The binder covers a patch of its target where strands run beside a helix. The strands offer an exposed backbone edge, and together with the helix they present a largely hydrophobic surface with polar groups scattered across it. The target is a SnoaL-like domain-containing protein from Pseudomonadota, and the binder is a 73-residue minibinder. Every structure and binding effect here is a computational prediction, and none comes from a laboratory measurement.

Target sequence: MSLEQRLARLEALEAIRLLKHCYFNACDLKEVEAIRACFAEGAIVIDYGPLGTFGERDSFVALYQSMACNERVIDLHHGANPEIELTGEDEALGRWALYYFNLDAETGATRQLGGVYQDRYRCIDGAWKIVETVFRAHSVVESVASN

Starting binder: GARVVLPLSGPTEEELEELLEPLDNYPVTYEQGENGEFVVVLSNDGDDDEEFVEAISDLASSDEFRAFFDYLI

A model of the two together, with the target as the first chain:
């Protein structure tokens, strides 16, 4: 493998890490168009278990915007421990741990959730995109608001 | 076309059918799962995905939907 090829692989790995970090930050900051831009156009797989399954990005973003993009929902997505494997010139797999915290600003109720993402990425027109993302929770801790 | 699968917890079948009534123009099916939840499949066979996406947004904005759908990730 040439030096140029080794550098290109490292740049791809870093771009994929940035893509997923951008997704989490866009969700927390409610940047709807930034969330949409993380996903490829056309047929994709978003499979979030109890949150639902979506076959293309626009239906997911519409639901997400209605449910989460308001001042009542205070989210924090901490993605960690990425294991990213380049599986082809323009294809990759990723596995990420998630530690998630939510505060309901109206009631004070909280939820902490731990789980794992299993993702597939493609490089499309020079930009890495999520084409498949599967999330499963391993643990959930909830508090109830005081009266 | 577009396809969305949503698990909803808590409605009776009558409440679910009432909630889904505005989506009569789309192929909508549902089945009851092992834990009593309804698994709703919403599809768009037609040409206008923008109209379908708007219908999803309208559904997700209703208080009734929010009572049955726990979104947290």
């Amino acid at each position: 493998m040439s030096l140029e090829q080794r550098l290109a692989r490292l740049e791809a790995l870093e771009a994929i890490r940035l893509l997923k970090h951008c997704y989490f930050n866009a969700c927390d900051l409610k940047e709807v168009e930034a969330i949409r831009a993380c996903f490829a156009e056309g047929a994709i797989v978003i499979d979030y278990g109890p949150l639902g399954t979506f076959g293309e990005r626009d239906s997911f973003v519409a639901l997400y915007q209605s449910m989460a993009c308001n001042e009542r929902v205070i989210d924090l997505h901490h993605g960690a421990n990425p294991e990213i494997e380049l599986t082809g010139e323009d294809e990759a797999l990723g596995r990420w741990a998630l530690y998630y915290f939510n505060l309901d600003a109206e009631t004070g109720a909280t939820r902490q959730l731990g789980g794992v993402y299993q993702d597939r990425y493609r490089c499309i027109d020079g930009a890495w995109k999520i084409v498949e993302t599967v999330f499963r929770a391993h643990s959930v801790v909830e508090s109830v608001a005081s009266n | 076309g577009a396809r969305v699968v949503l698990p909803l917890s808590g409605p009776t079948e009558e409440e679910l059918e009432e909630l889904l009534e505005p989506l009569d123009n789309y192929p909508v099916t549902y089945e009851q799962g092992e834990n009593g939840e309804f698994v709703v499949v919403l599809s768009n066979d037609g040409d206008d995905d923008e109209e379908f996406v708007e219908a999803i947004s309208d559904l997700a904005s209703s208080d009734e939907f929010r009572a049955f759908f726990d979104y947290l990730i």

At the outset, the binder's first strand pairs with the target's backbone at T53 and G55. Two binder helices lie against the target's helix, and the binder's tail reaches toward the target's Y100 and R111. We compare each mutant with the parent sequence, meaning the best design so far.

## Mutant 1: position 57

With S to I at position 57, predicted affinity falls. Serine, in the binder's second helix, hydrogen bonds to the target's S66. Isoleucine rests against the target's A62 instead, and the binder's V5 and A60 lose their packing. The bulkier side chain may nudge the helix out of place.

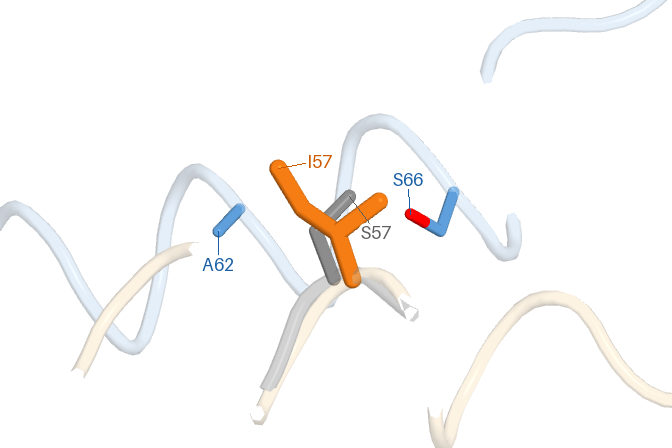
S to I at position 57 near the target's A62 and S66, with the old side chain gray, the new one orange and target residues blue. In every panel, a dashed line is a polar contact in that particular model; some don't hold up in repeat predictions, and the text doesn't count them.

## Mutant 2: position 65

In the modelled complex, F to V at position 65 binds far less favorably than the parent sequence. The phenylalanine reaches from the third helix to the target's L63 and M67. The mutant has no reliable placement, plausibly because valine is too short to cover that surface.

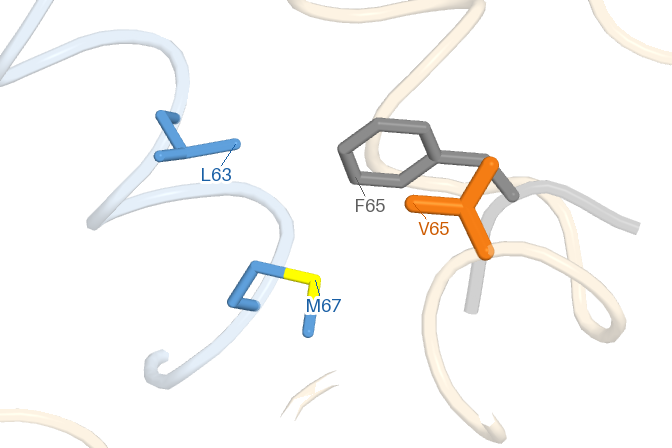
F to V at position 65, with the target's L63 and M67.

## Mutant 3: positions 66, 69 and 72

Taken together, R to I at position 66, F to I at position 69 and L to F at position 72 are a large predicted setback. The original residues touch the target at S66 and M67, at L51 and L63, and at Y100, N102 and R111, respectively. No dependable complex emerges, and we cannot single out one change.

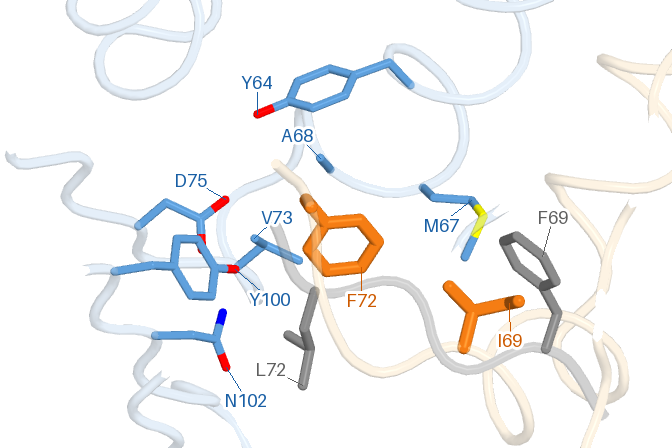
L to F at position 72 and F to I at position 69, with target residues including M67, Y100 and N102.

## Mutant 4: position 72

I expect L to N at position 72 to strengthen binding. Like leucine, asparagine sits against the target's Y100 and R111, but its amide also hydrogen bonds to the target's N102. A polar group seems to suit these neighbors. This becomes the parent sequence.

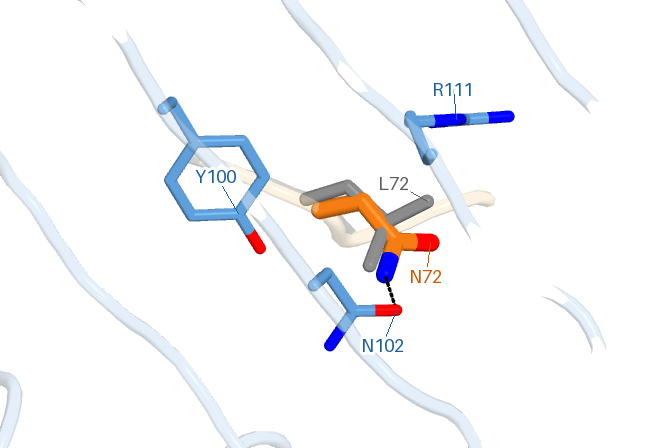
L to N at position 72, with the target's Y100, N102 and R111.

## Mutant 5: position 61

S to E at position 61 probably leaves the binder holding less tightly, the prediction says. Both residues merely graze the target's S66. The binder's N72 loses contact with the target's Y100, but nothing local explains the result.

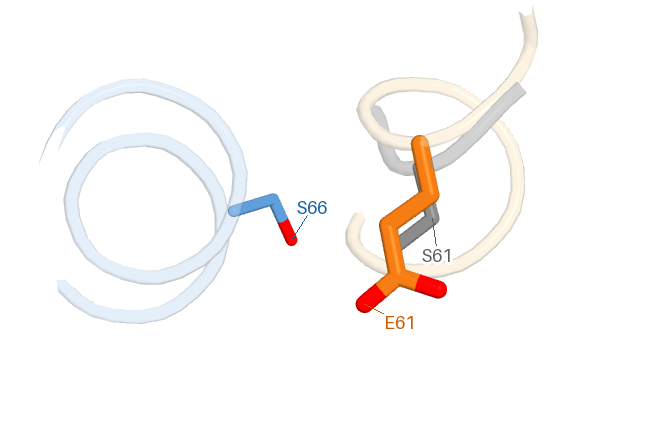
S to E at position 61, beside the target's S66.

## Mutant 6: position 4

With V to I at position 4, computed affinity falls sharply. Valine, on the pairing strand, lies against the target's F54. Isoleucine meets the target's L63 instead, and the binder's N72 loses its hydrogen bond to N102. One extra carbon may be enough to reseat the binder.

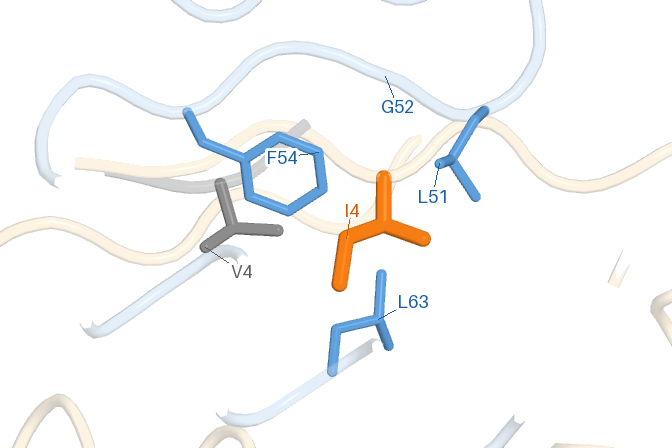
V to I at position 4, with the old binder laid onto the new pose near the target's F54 and L63.

## Mutant 7: position 66

The R to Y mutant at position 66 is modelled to bind far less favorably than the parent sequence. Arginine hydrogen bonds to the backbone of the target's S66 and lies along its M67. With tyrosine, the binder's placement becomes uncertain. A rigid ring perhaps cannot mimic that long, flexible donor.

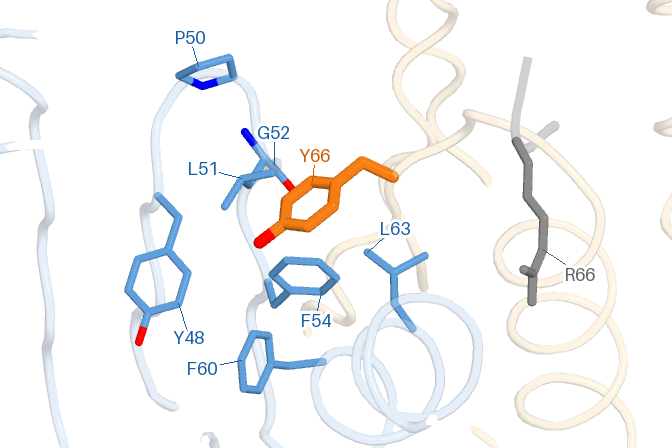
R to Y at position 66, with the mutant laid onto the earlier pose and target residues including L51, F54 and L63.

## Mutant 8: position 70

For D to H at position 70, the predicted verdict is a large setback. Aspartate, in the tail, forms a salt bridge with the target's R111. Histidine lacks the negative charge, and no trustworthy pose is found. In this parent sequence, the bridge may help hold the tail.

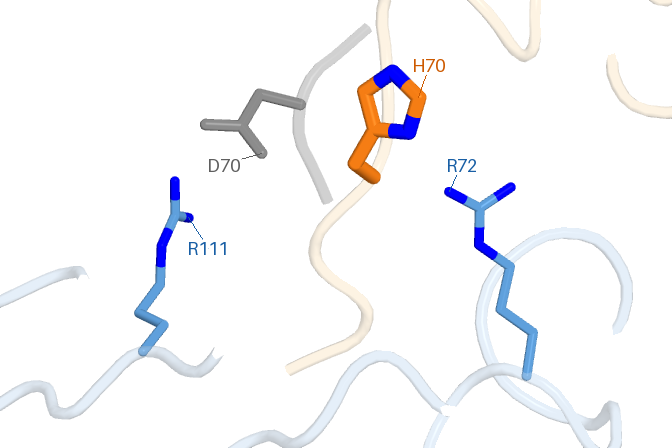
D to H at position 70, with the mutant laid onto the earlier pose near the target's R72 and R111.

## Mutant 9: positions 7, 60 and 70

My expectation is that P to T at position 7, A to G at position 60 and D to H at position 70 together strengthen binding. Threonine keeps proline's contact with the target's P50. Glycine only brushes the target's L63 and M67, where alanine packs, and histidine gives up the salt bridge.

Meanwhile, the binder's I56 gains the target's L63 and its F69 gains M67, although R66 loses M67 and N72 loses Y100 and N102. Perhaps the helices settle differently. Histidine alone is a predicted setback, so context matters, but no single change earns the credit. All three enter the parent sequence.

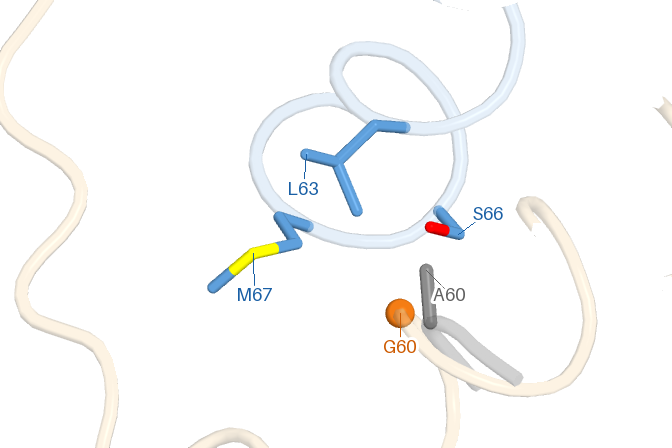
A to G at position 60, with the target's L63, S66 and M67.

## Mutant 10: position 57

In this new background, S to I at position 57 is predicted to loosen binding greatly. Serine now hardly touches the target, so its hydrogen bonds cannot be the whole story. Isoleucine again meets the target's A62, while the binder's T7, Y71 and N72 each lose a contact. Bulk looks like the common problem.

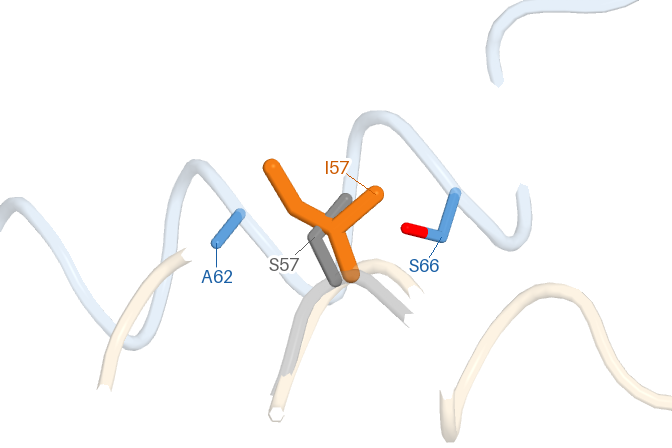
S to I at position 57, with the target's A62 and S66.

## Mutant 11: position 71

With Y to M at position 71, predicted affinity rises. Tyrosine lies on the target's Y64, M67 and A68. Methionine keeps Y64 and M67 and adds F54, F60 and L63, apparently bending into a hydrophobic recess that the ring misses. Next door, the binder's N72 regains the target's Y100, and I73 hydrogen bonds to H77 through the backbone. We carry methionine forward.

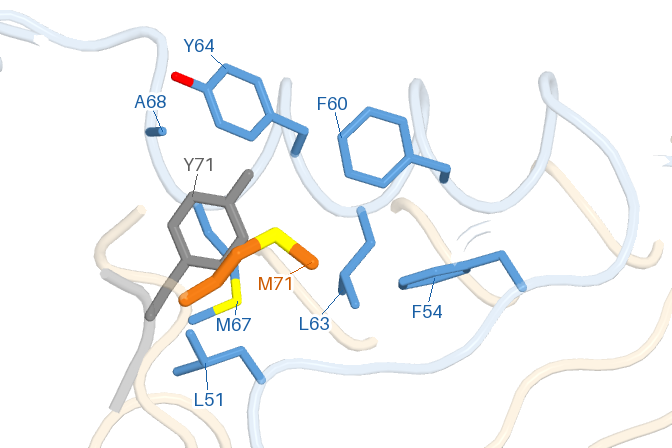
Y to M at position 71, with target residues including F54, F60, L63, Y64 and M67.

## Mutant 12: position 65

In the model, F to L at position 65 binds less favorably than the parent sequence. Leucine keeps the target's M67 but loses L63, and the tail's backbone hydrogen bonds rearrange. As with valine, a smaller side chain seems a poor substitute for the ring.

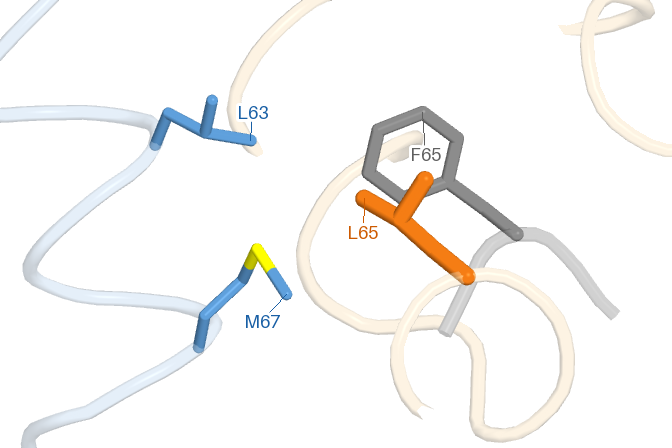
F to L at position 65, with the target's L63 and M67.

## Mutant 13: position 67

A to K at position 67 comes out as a predicted improvement. Neither residue, on the binder's third helix, makes lasting contact with the target, so contacts do not explain the gain. Lysine joins the parent sequence.

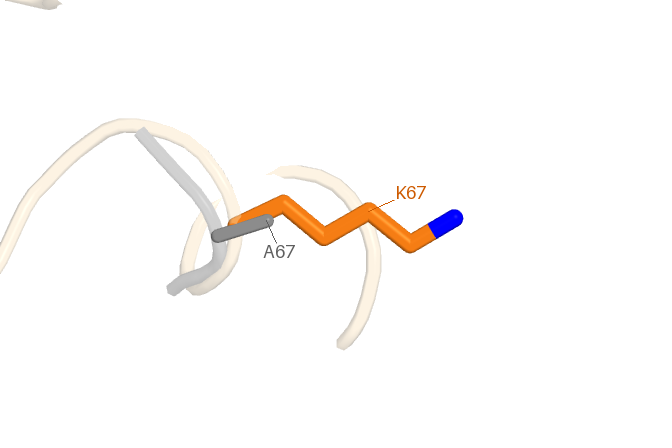
A to K at position 67, with no target residue near enough to draw.

## Mutant 14: position 73

I expect I to L at position 73 to leave binding about unchanged. Both side chains nestle against the target's Y48, L51 and F135, with the same backbone hydrogen bonds to H77 and Y100. The site appears to accept either shape, and isoleucine stays.

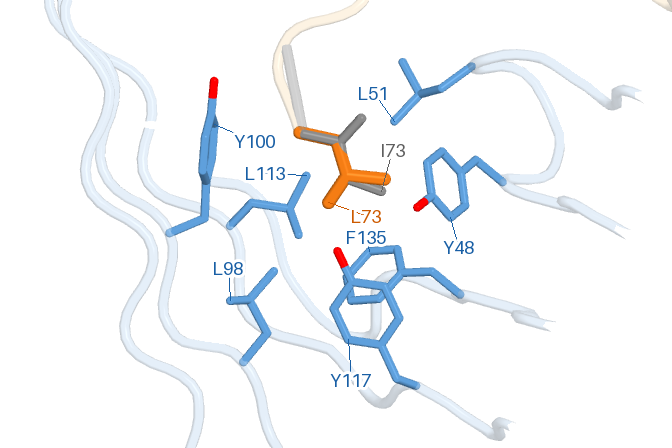
I to L at position 73, with target residues including Y48, L51, Y100 and F135.

## Mutant 15: position 71

M to Y at position 71 likely leaves the binder less tightly bound, by prediction. The restored ring keeps the target's Y64 and M67 but gives up F54, F60 and L63. New contacts from the binder's F65 and N72 apparently do not compensate, which supports the case for methionine's reach.

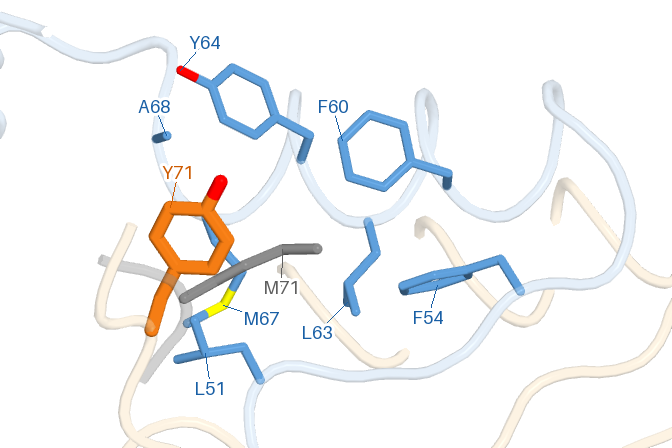
M to Y at position 71, with target residues including F54, F60, L63, Y64 and M67.

## Mutant 16: position 69

With F to W at position 69, computed affinity drops steeply. Tryptophan keeps phenylalanine's contacts with the target's L51, L63 and M67 and adds a hydrogen bond to L51's backbone. Yet the binder's M71 loses F54, and N72 loses Y100. Despite new contacts along the helices, the larger ring may displace the tail.

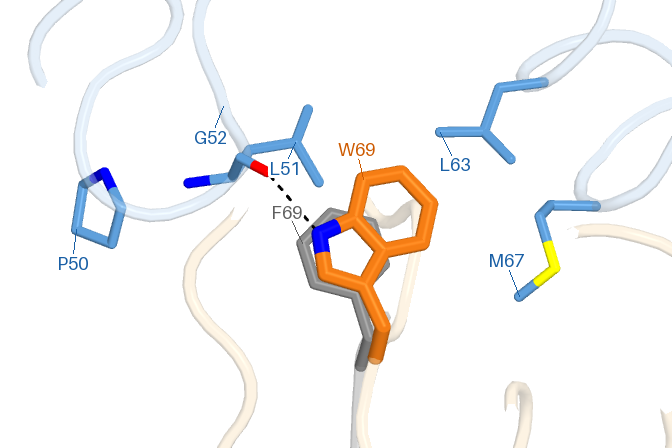
F to W at position 69, with target residues including L51, L63 and M67.

## What this target wants

The best design is mutant 13, which carries T7, G60, K67, H70, M71 and N72 and is predicted to bind far better than the start.

Final binder: GARVVLTLSGPTEEELEELLEPLDNYPVTYEQGENGEFVVVLSNDGDDDEEFVEAISDLGSSDEFRKFFHMNI

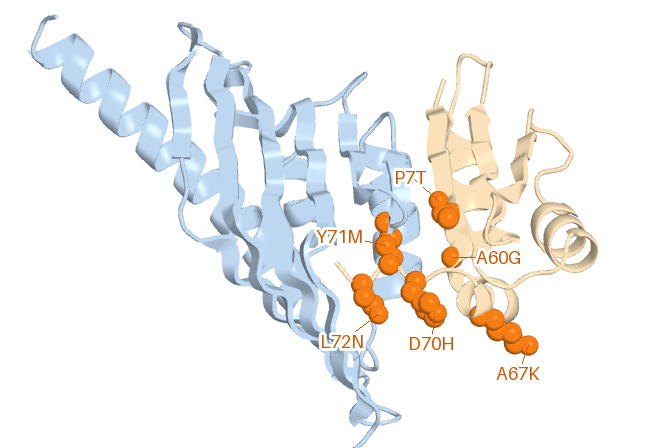
The whole final complex, with the target pale blue, the binder pale orange and side chains that differ from the start as orange spheres.

The predictions favor a binder strand paired with the target's T53 and G55, with valine at position 4 against F54. Over the target's L51, L63 and M67, they favor phenylalanines at binder positions 65 and 69, with arginine at 66 bonding to the target's helix backbone. In the tail, they favor flexible methionine at 71 for the hydrophobic recess, polar asparagine at 72, and isoleucine or leucine at 73. Lysine at 67 helps for reasons we cannot see, and T7, G60 and H70 are supported only as a set.

They argue against extra bulk at binder positions 4, 57 and 69, smaller side chains at 65, glutamate at 61, tyrosine at 66 or 71, and histidine at 70 introduced alone. On this surface, a new contact is not enough: it has to fit with the packing around it.